Biochemist: The target is a carboxymuconolactone decarboxylase family protein from unclassified Sorangiineae.

Target sequence: MPIQTGFVVHTAETAPEGSRPFLVGAKEQFGFVPAPMAKMASSPTVLESFLSNLPIFEKSSLSPIEREVVVMAVSVYNGCHYCVPMHTAILKRMDAPEDLINALRDGTRIGNPKLQALAEFTRRVLETRGHTGETALGAFFDAGFNQQSALDVVLGVSVFTLTTYAIRMTDAKLDPAFEAFKWTPVSGR

Starting minibinder: QKSSLELAIEKAEKIVKKKPNSKKAKKLLKKLKKMKDDGDNDESSPKLLVLVFFLQFLFVFDDQ

Structural biologist: The complexes we discuss are computer models, and every binding outcome is a prediction drawn from them, not a measurement.

Biochemist: Round 1 makes Q56->M and F57->K in the binder's third helix. Q56 rests on the target's M86 and I90, and F57 on its F30, P34, M86 and F178. What happens?

Structural biologist: The pair is predicted to bind far worse and is dropped. M56 only grazes I90 and K57 finds no stable partner, though binder F61 reaches F178. Replacing a ring with a charge in such nonpolar surroundings is probably costly, but M56 may contribute.

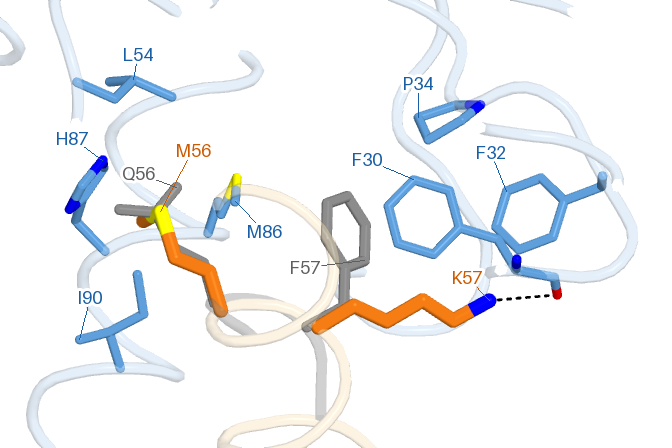
F57->K and Q56->M near target F30, P34, M86 and I90, with old side chains gray, new ones orange and target residues blue. These views use one predicted model apiece and draw its polar contacts as dashes; the text follows the consensus of the predictions, so the two can differ.

Biochemist: Round 2 tries Q1->N at the binder's tip, where glutamine brushes target K59.

Structural biologist: It ranks about the same, so Q1 stays. The shorter asparagine makes no lasting contact, suggesting that the original touch contributes little.

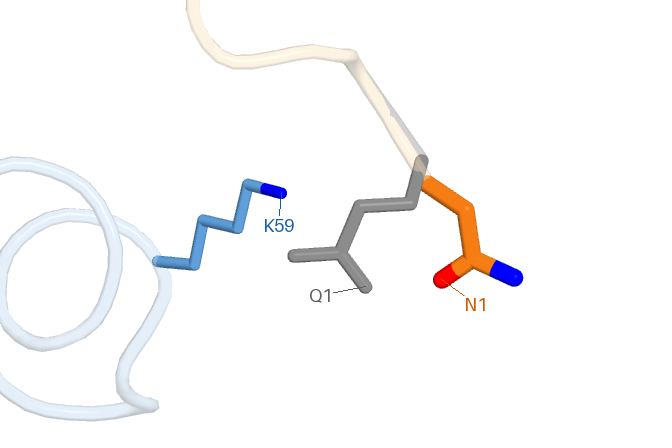
Q1->N beside target K59.

Biochemist: In round 3, F59->V alters a third-helix residue lying against target R93. Does ring size matter?

Structural biologist: Predicted binding is essentially unchanged, and we keep F59. Valine still meets R93, while binder F53 picks up target M86. A smaller nonpolar group seems sufficient here.

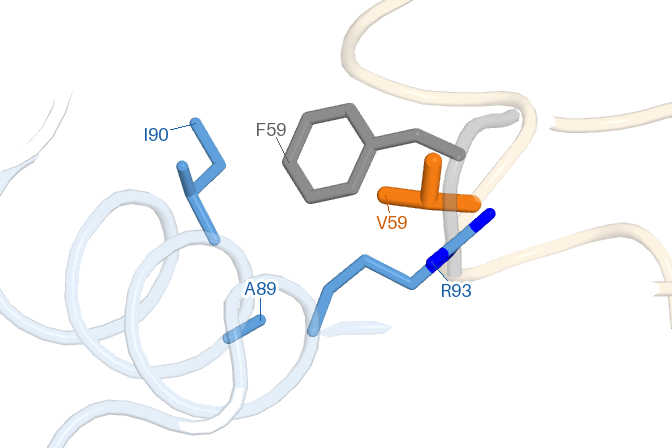
F59->V with target A89, I90 and R93.

Biochemist: Round 4 combines P46->H and F54->L in that helix. The proline sits on target P21 and F22, the phenylalanine on Q29 and F30.

Structural biologist: The modelled interface deteriorates, so neither is kept. Both replacements retain those partners and L54 adds target A26, but binder F53 loses F30. Leucine may support that aromatic cluster less well, although histidine could also be responsible.

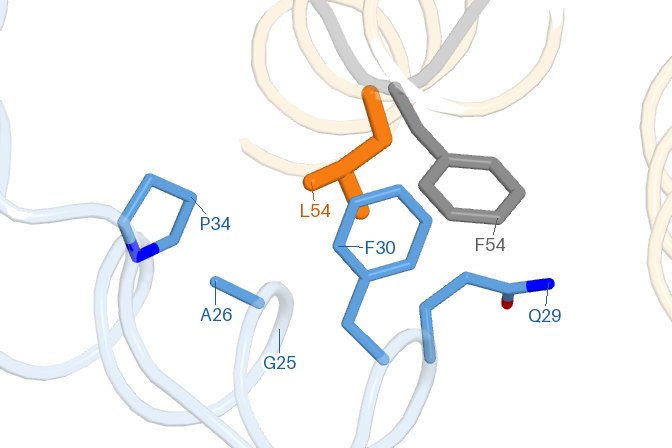
F54->L near target A26, Q29 and F30.

Biochemist: What about round 5, L49->N with F54->Q? Binder L49, also in the third helix, touches target F22, L51 and S52, while F54 covers Q29 and F30.

Structural biologist: Binding is predicted to weaken sharply, and both are discarded. The model cannot place this binder reliably, so I can't describe new contacts. Swapping two hydrophobic side chains for amides plausibly removes much of the incentive to bury this face.

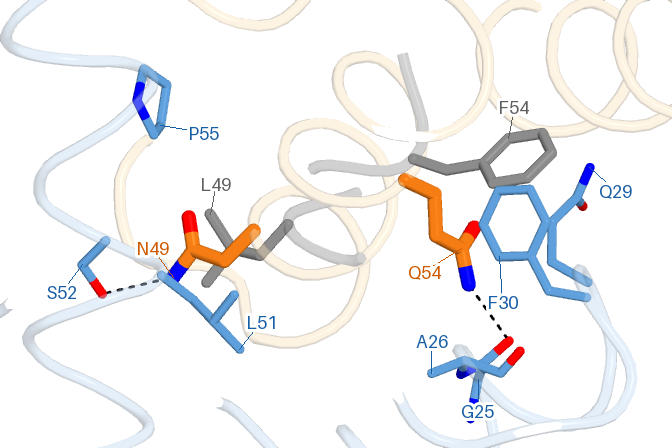
L49->N and F54->Q with target Q29, F30, L51 and S52.

Biochemist: Round 6 pairs L49->F with Q56->I, changing the leucine on target F22, L51 and S52 and the glutamine on M86 and I90.

Structural biologist: This ranks worse and is set aside. F49 trades F22 for P55, while I56 keeps its partners. Binder F53, F59 and V60 gain contacts, but F57 loses M86, and binder K18 loses its hydrogen bond to the target's R93 backbone. The new shapes may shift how the helix sits.

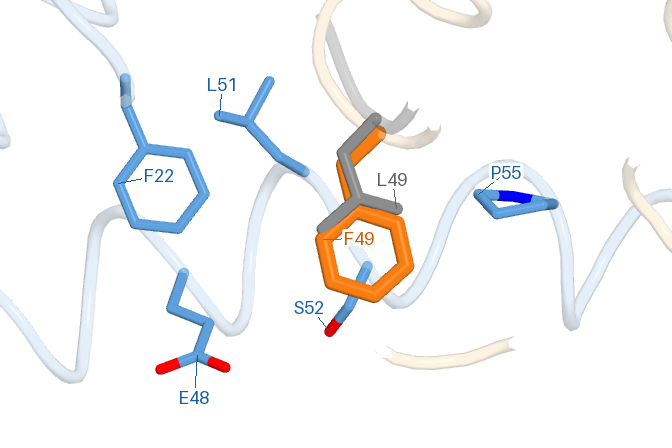
L49->F among target F22, L51, S52 and P55.

Biochemist: Round 7 has E43->Y and F53->M. Binder E43, in a loop, forms a salt bridge with target K59. F53, in the third helix, nestles among target F30, P34, M37, F50, L51 and L54.

Structural biologist: Affinity is expected to fall steeply, so we keep neither. Y43 has no steady partner, M53 misses P34 and M37, and binder Q56 leaves M86. A flexible methionine probably fills the pocket less completely than a ring, but I can't separate that from the lost salt bridge.

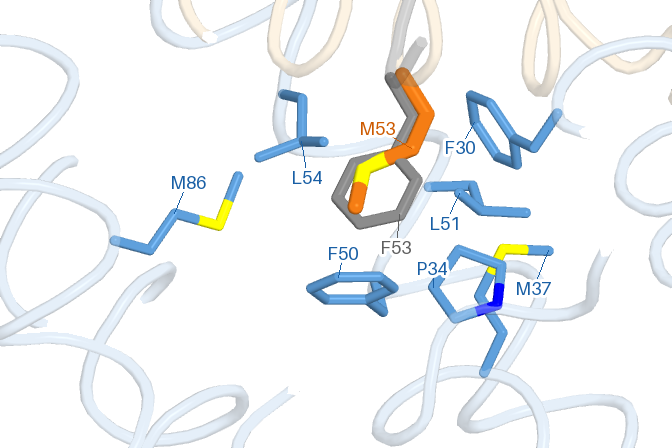
F53->M surrounded by target F30, P34, M37, F50, L51 and L54.

Biochemist: Round 8 is K11->M, in the binder's first helix, where lysine pairs with target E58.

Structural biologist: The ranking hardly moves, and K11 remains. Methionine just skims E58, while binder F53, F59 and V60 gain target M86, M94 and A89, respectively. Either that packing compensates or the salt bridge is worth little, as is common near water.

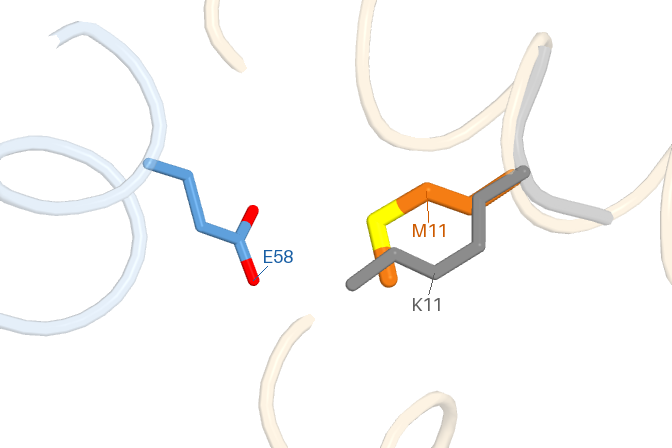
K11->M opposite target E58.

Biochemist: And round 9, V52->Q, where the third helix leans on target P55?

Structural biologist: It is predicted to bind about equally well, leaving the working design as it is. Glutamine still touches P55, though binder F57 loses P34. This position apparently tolerates a polar group.

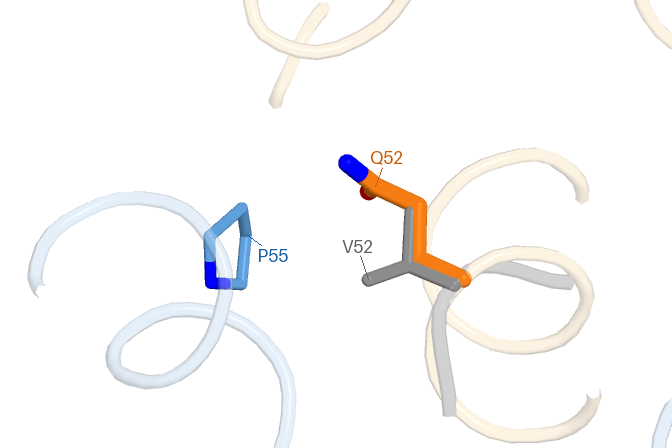
V52->Q next to target P55.

Biochemist: Round 10 tries P46->D, against target P21 and F22, together with V52->I, against P55.

Structural biologist: The modelled interface is comparable, and neither is adopted. Both keep their partners. Isoleucine is a conservative swap, and aspartate often suits the start of a helix, which may explain the tolerance.

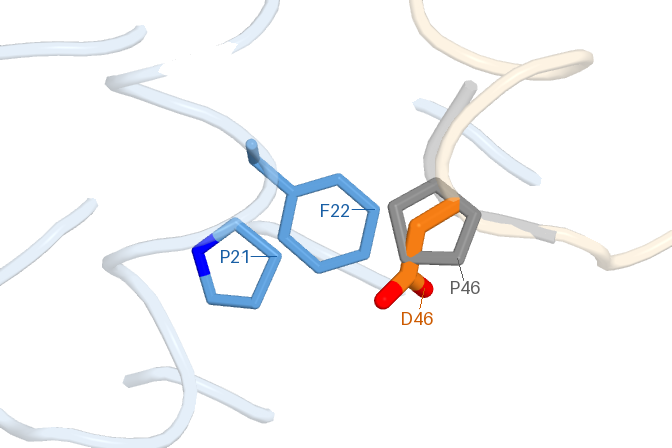
P46->D beside target P21 and F22.

Biochemist: Round 11 brings V52->G and F54->W, at the contacts with target P55 and with Q29 and F30, respectively.

Structural biologist: The design ranks far worse and is dropped. Glycine lets go of P55, while tryptophan stays on Q29 and F30. Glycine may destabilize the helix, or the larger ring may fit awkwardly. New contacts from binder F53 and V60 don't make up for it.

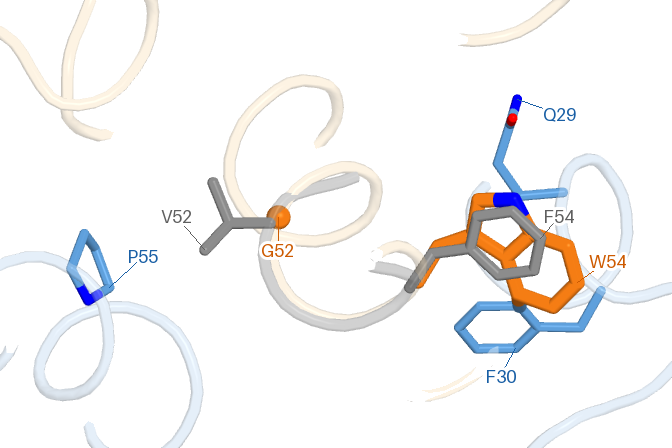
F54->W and V52->G with target Q29, F30 and P55.

Biochemist: Round 12 makes F57->W alone, at the ring touching target F30, P34, M86 and F178.

Structural biologist: This is predicted to strengthen binding, and it becomes the working design. Tryptophan keeps those partners and extends to target F32, D175 and A177, while binder F53 gains M86. The broader indole ring likely fills space that phenylalanine leaves empty, burying more surface.

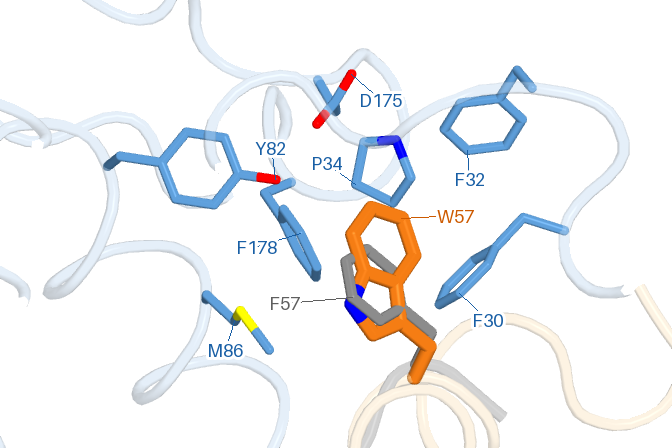
F57->W with target F30, F32, P34, M86, D175 and F178.

Biochemist: On that background, round 13 adds L51->Y and F54->Y in the third helix. Both old residues touch target Q29, and F54 also touches F30.

Structural biologist: The pair is expected to enhance affinity, so both join W57 in the working design. The tyrosines keep the same partners, while binder V50 loses target A26 and F61 loses F32. Those contacts don't explain the gain. Hydroxyl-bearing rings might suit the polar edge around Q29, but neither mutation can be credited alone.

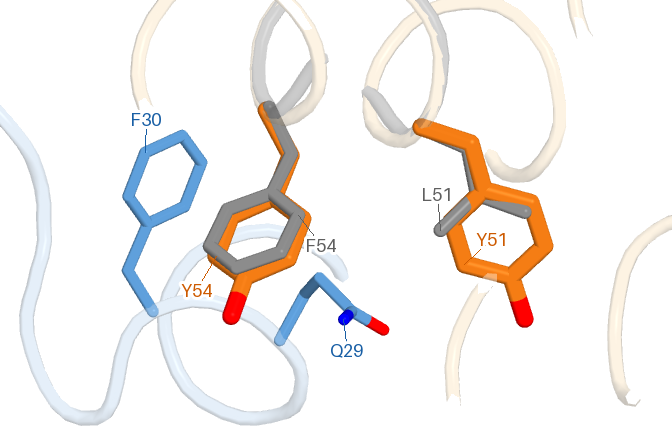
F54->Y and L51->Y beside target Q29 and F30.

Biochemist: Round 14 tries F53->Y in the pocket lined by target F30, P34, M37, F50, L51, L54 and now M86.

Structural biologist: It ranks about level with the working design, so F53 stays. Tyrosine holds all those contacts except M86. Binder F61 gains target F178 as V60 loses it, and L49 leaves P55. The pocket seems to accept a hydroxyl without rewarding it.

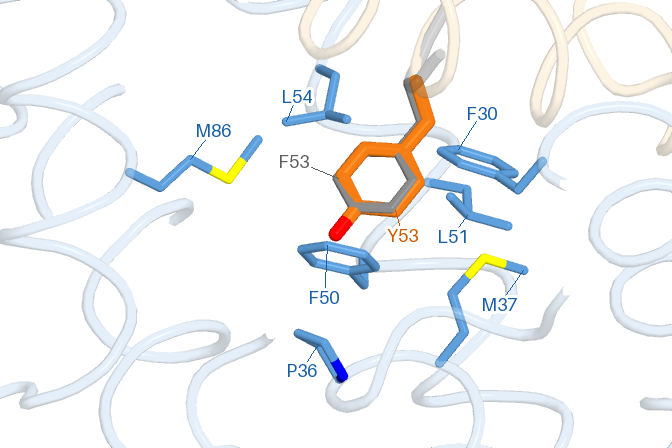
F53->Y among target F30, M37, F50, L51, L54 and M86.

Biochemist: Round 15 repeats F53->Y in that pocket and adds S4->H. Binder S4, in the first helix, touches target P55 and hydrogen-bonds to K59.

Structural biologist: Predicted affinity is again similar, and neither is retained. Y53 contacts the pocket as before. H4 keeps the serine's interactions and also lies against K59, which gains a hydrogen bond from the backbone of binder K2. These peripheral additions appear to count for little.

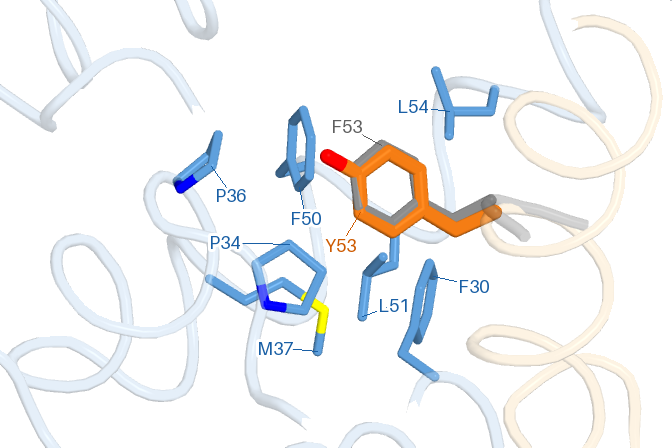
F53->Y with target F30, P34, M37, F50, L51 and L54.

Biochemist: Round 16 combines K11->S and V52->R. The lysine bridges to target E58, and the valine rests on P55.

Structural biologist: This is predicted to bind worse, so the working design stands. S11 scarcely reaches E58, while R52 keeps P55 and takes over the salt bridge. Binder Y54 gains a hydrogen bond to the Q29 backbone, but W57 loses M86 and L49 loses P55. Perhaps accommodating arginine disturbs the packing, though serine could share the blame.

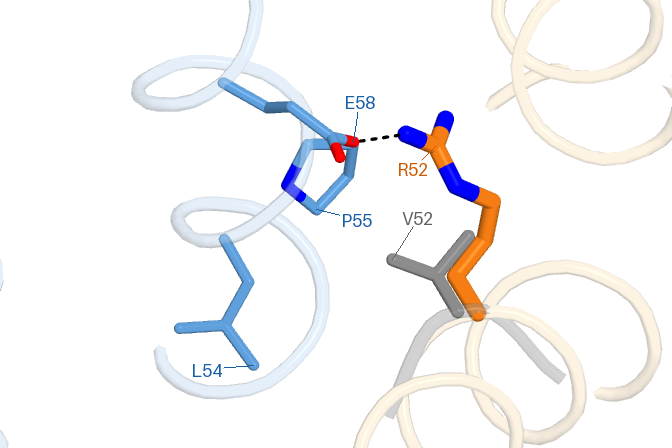
V52->R near target L54, P55 and E58.

Biochemist: Round 17 makes Y54->W and F59->I. Binder Y54 covers target Q29 and F30. F59 now touches R93 and M94, and its backbone hydrogen-bonds to R93.

Structural biologist: The modelled interface deteriorates severely, and both are rejected. W54 keeps its partners, but I59 loses M94 and the hydrogen bond, and binder L49 leaves P55. Valine at 59 is tolerated in the starting design, and W54 also features in round 11, so I suspect the tryptophan, though no variant isolates it.

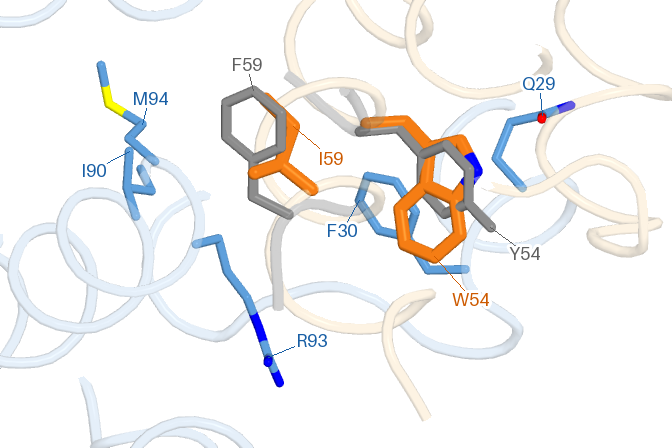
F59->I and Y54->W with target Q29, F30, R93 and M94.

Biochemist: Round 18 pairs S4->H, at the contact with target P55 and K59, with K19->R. Binder K19 sits in a loop near the similarly charged target R93.

Structural biologist: There is no clear change in predicted binding, so neither is kept. H4 preserves its hydrogen bond and adds packing with target I56 and K59, while binder L49 loses P55. Arginine is still positive, so any repulsion from R93 presumably persists.

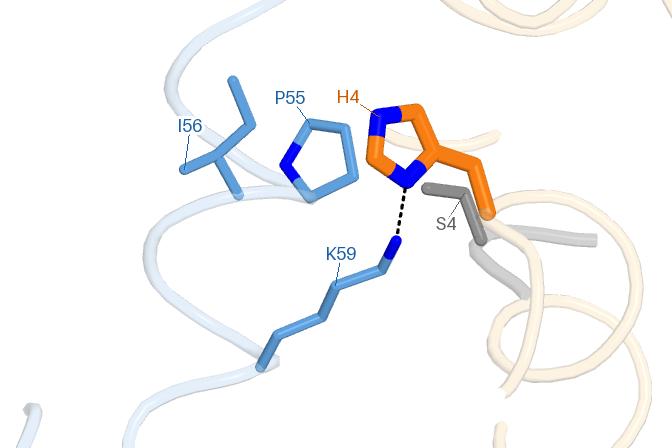
S4->H beside target P55, I56 and K59.

Biochemist: Which design comes out best overall?

Structural biologist: The one from round 13, carrying L51->Y, F54->Y and F57->W. It ranks far better than the start, and its interface is modelled with confidence.

Final sequence: QKSSLELAIEKAEKIVKKKPNSKKAKKLLKKLKKMKDDGDNDESSPKLLVYVFYLQWLFVFDDQ

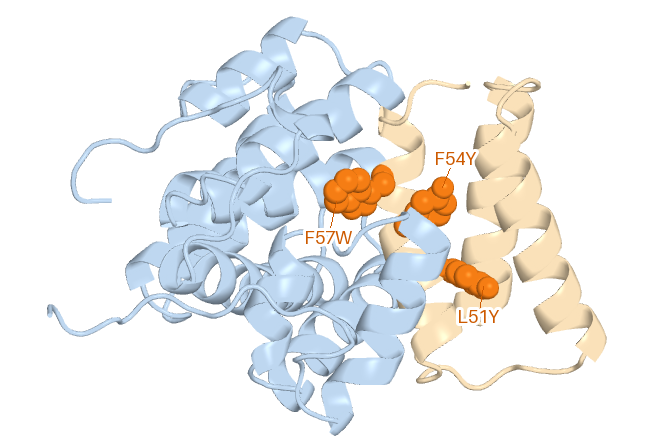
The whole final complex, with the target pale blue, the binder pale orange and the side chains changed from the start as orange spheres.

Biochemist: So what does this target want from a binder?

Structural biologist: The predictions favor a helix presenting aromatic rings to the hydrophobic surface around target F30. Binder position 53 suits phenylalanine or tyrosine, reaching toward target M37, F50 and L54. Position 57 favors tryptophan, spanning target F32, M86 and F178, and this is the only gain traced to a single mutation. Tyrosines at binder 51 and 54 are favored together beside target Q29. Leucine at 49 and glutamine at 56 are worth keeping, since every pair that changes either ranks worse.

The edges look more permissive. Binder 46 accepts aspartate, 52 glutamine or isoleucine, and 59 valine, while the salt bridge from 11 appears dispensable. The changes to avoid are lysine at 57, methionine at 53, amides at 49 and 54, leucine or tryptophan at 54, and glycine or arginine at 52. Each of those warnings comes from paired mutations, so individual blame remains uncertain.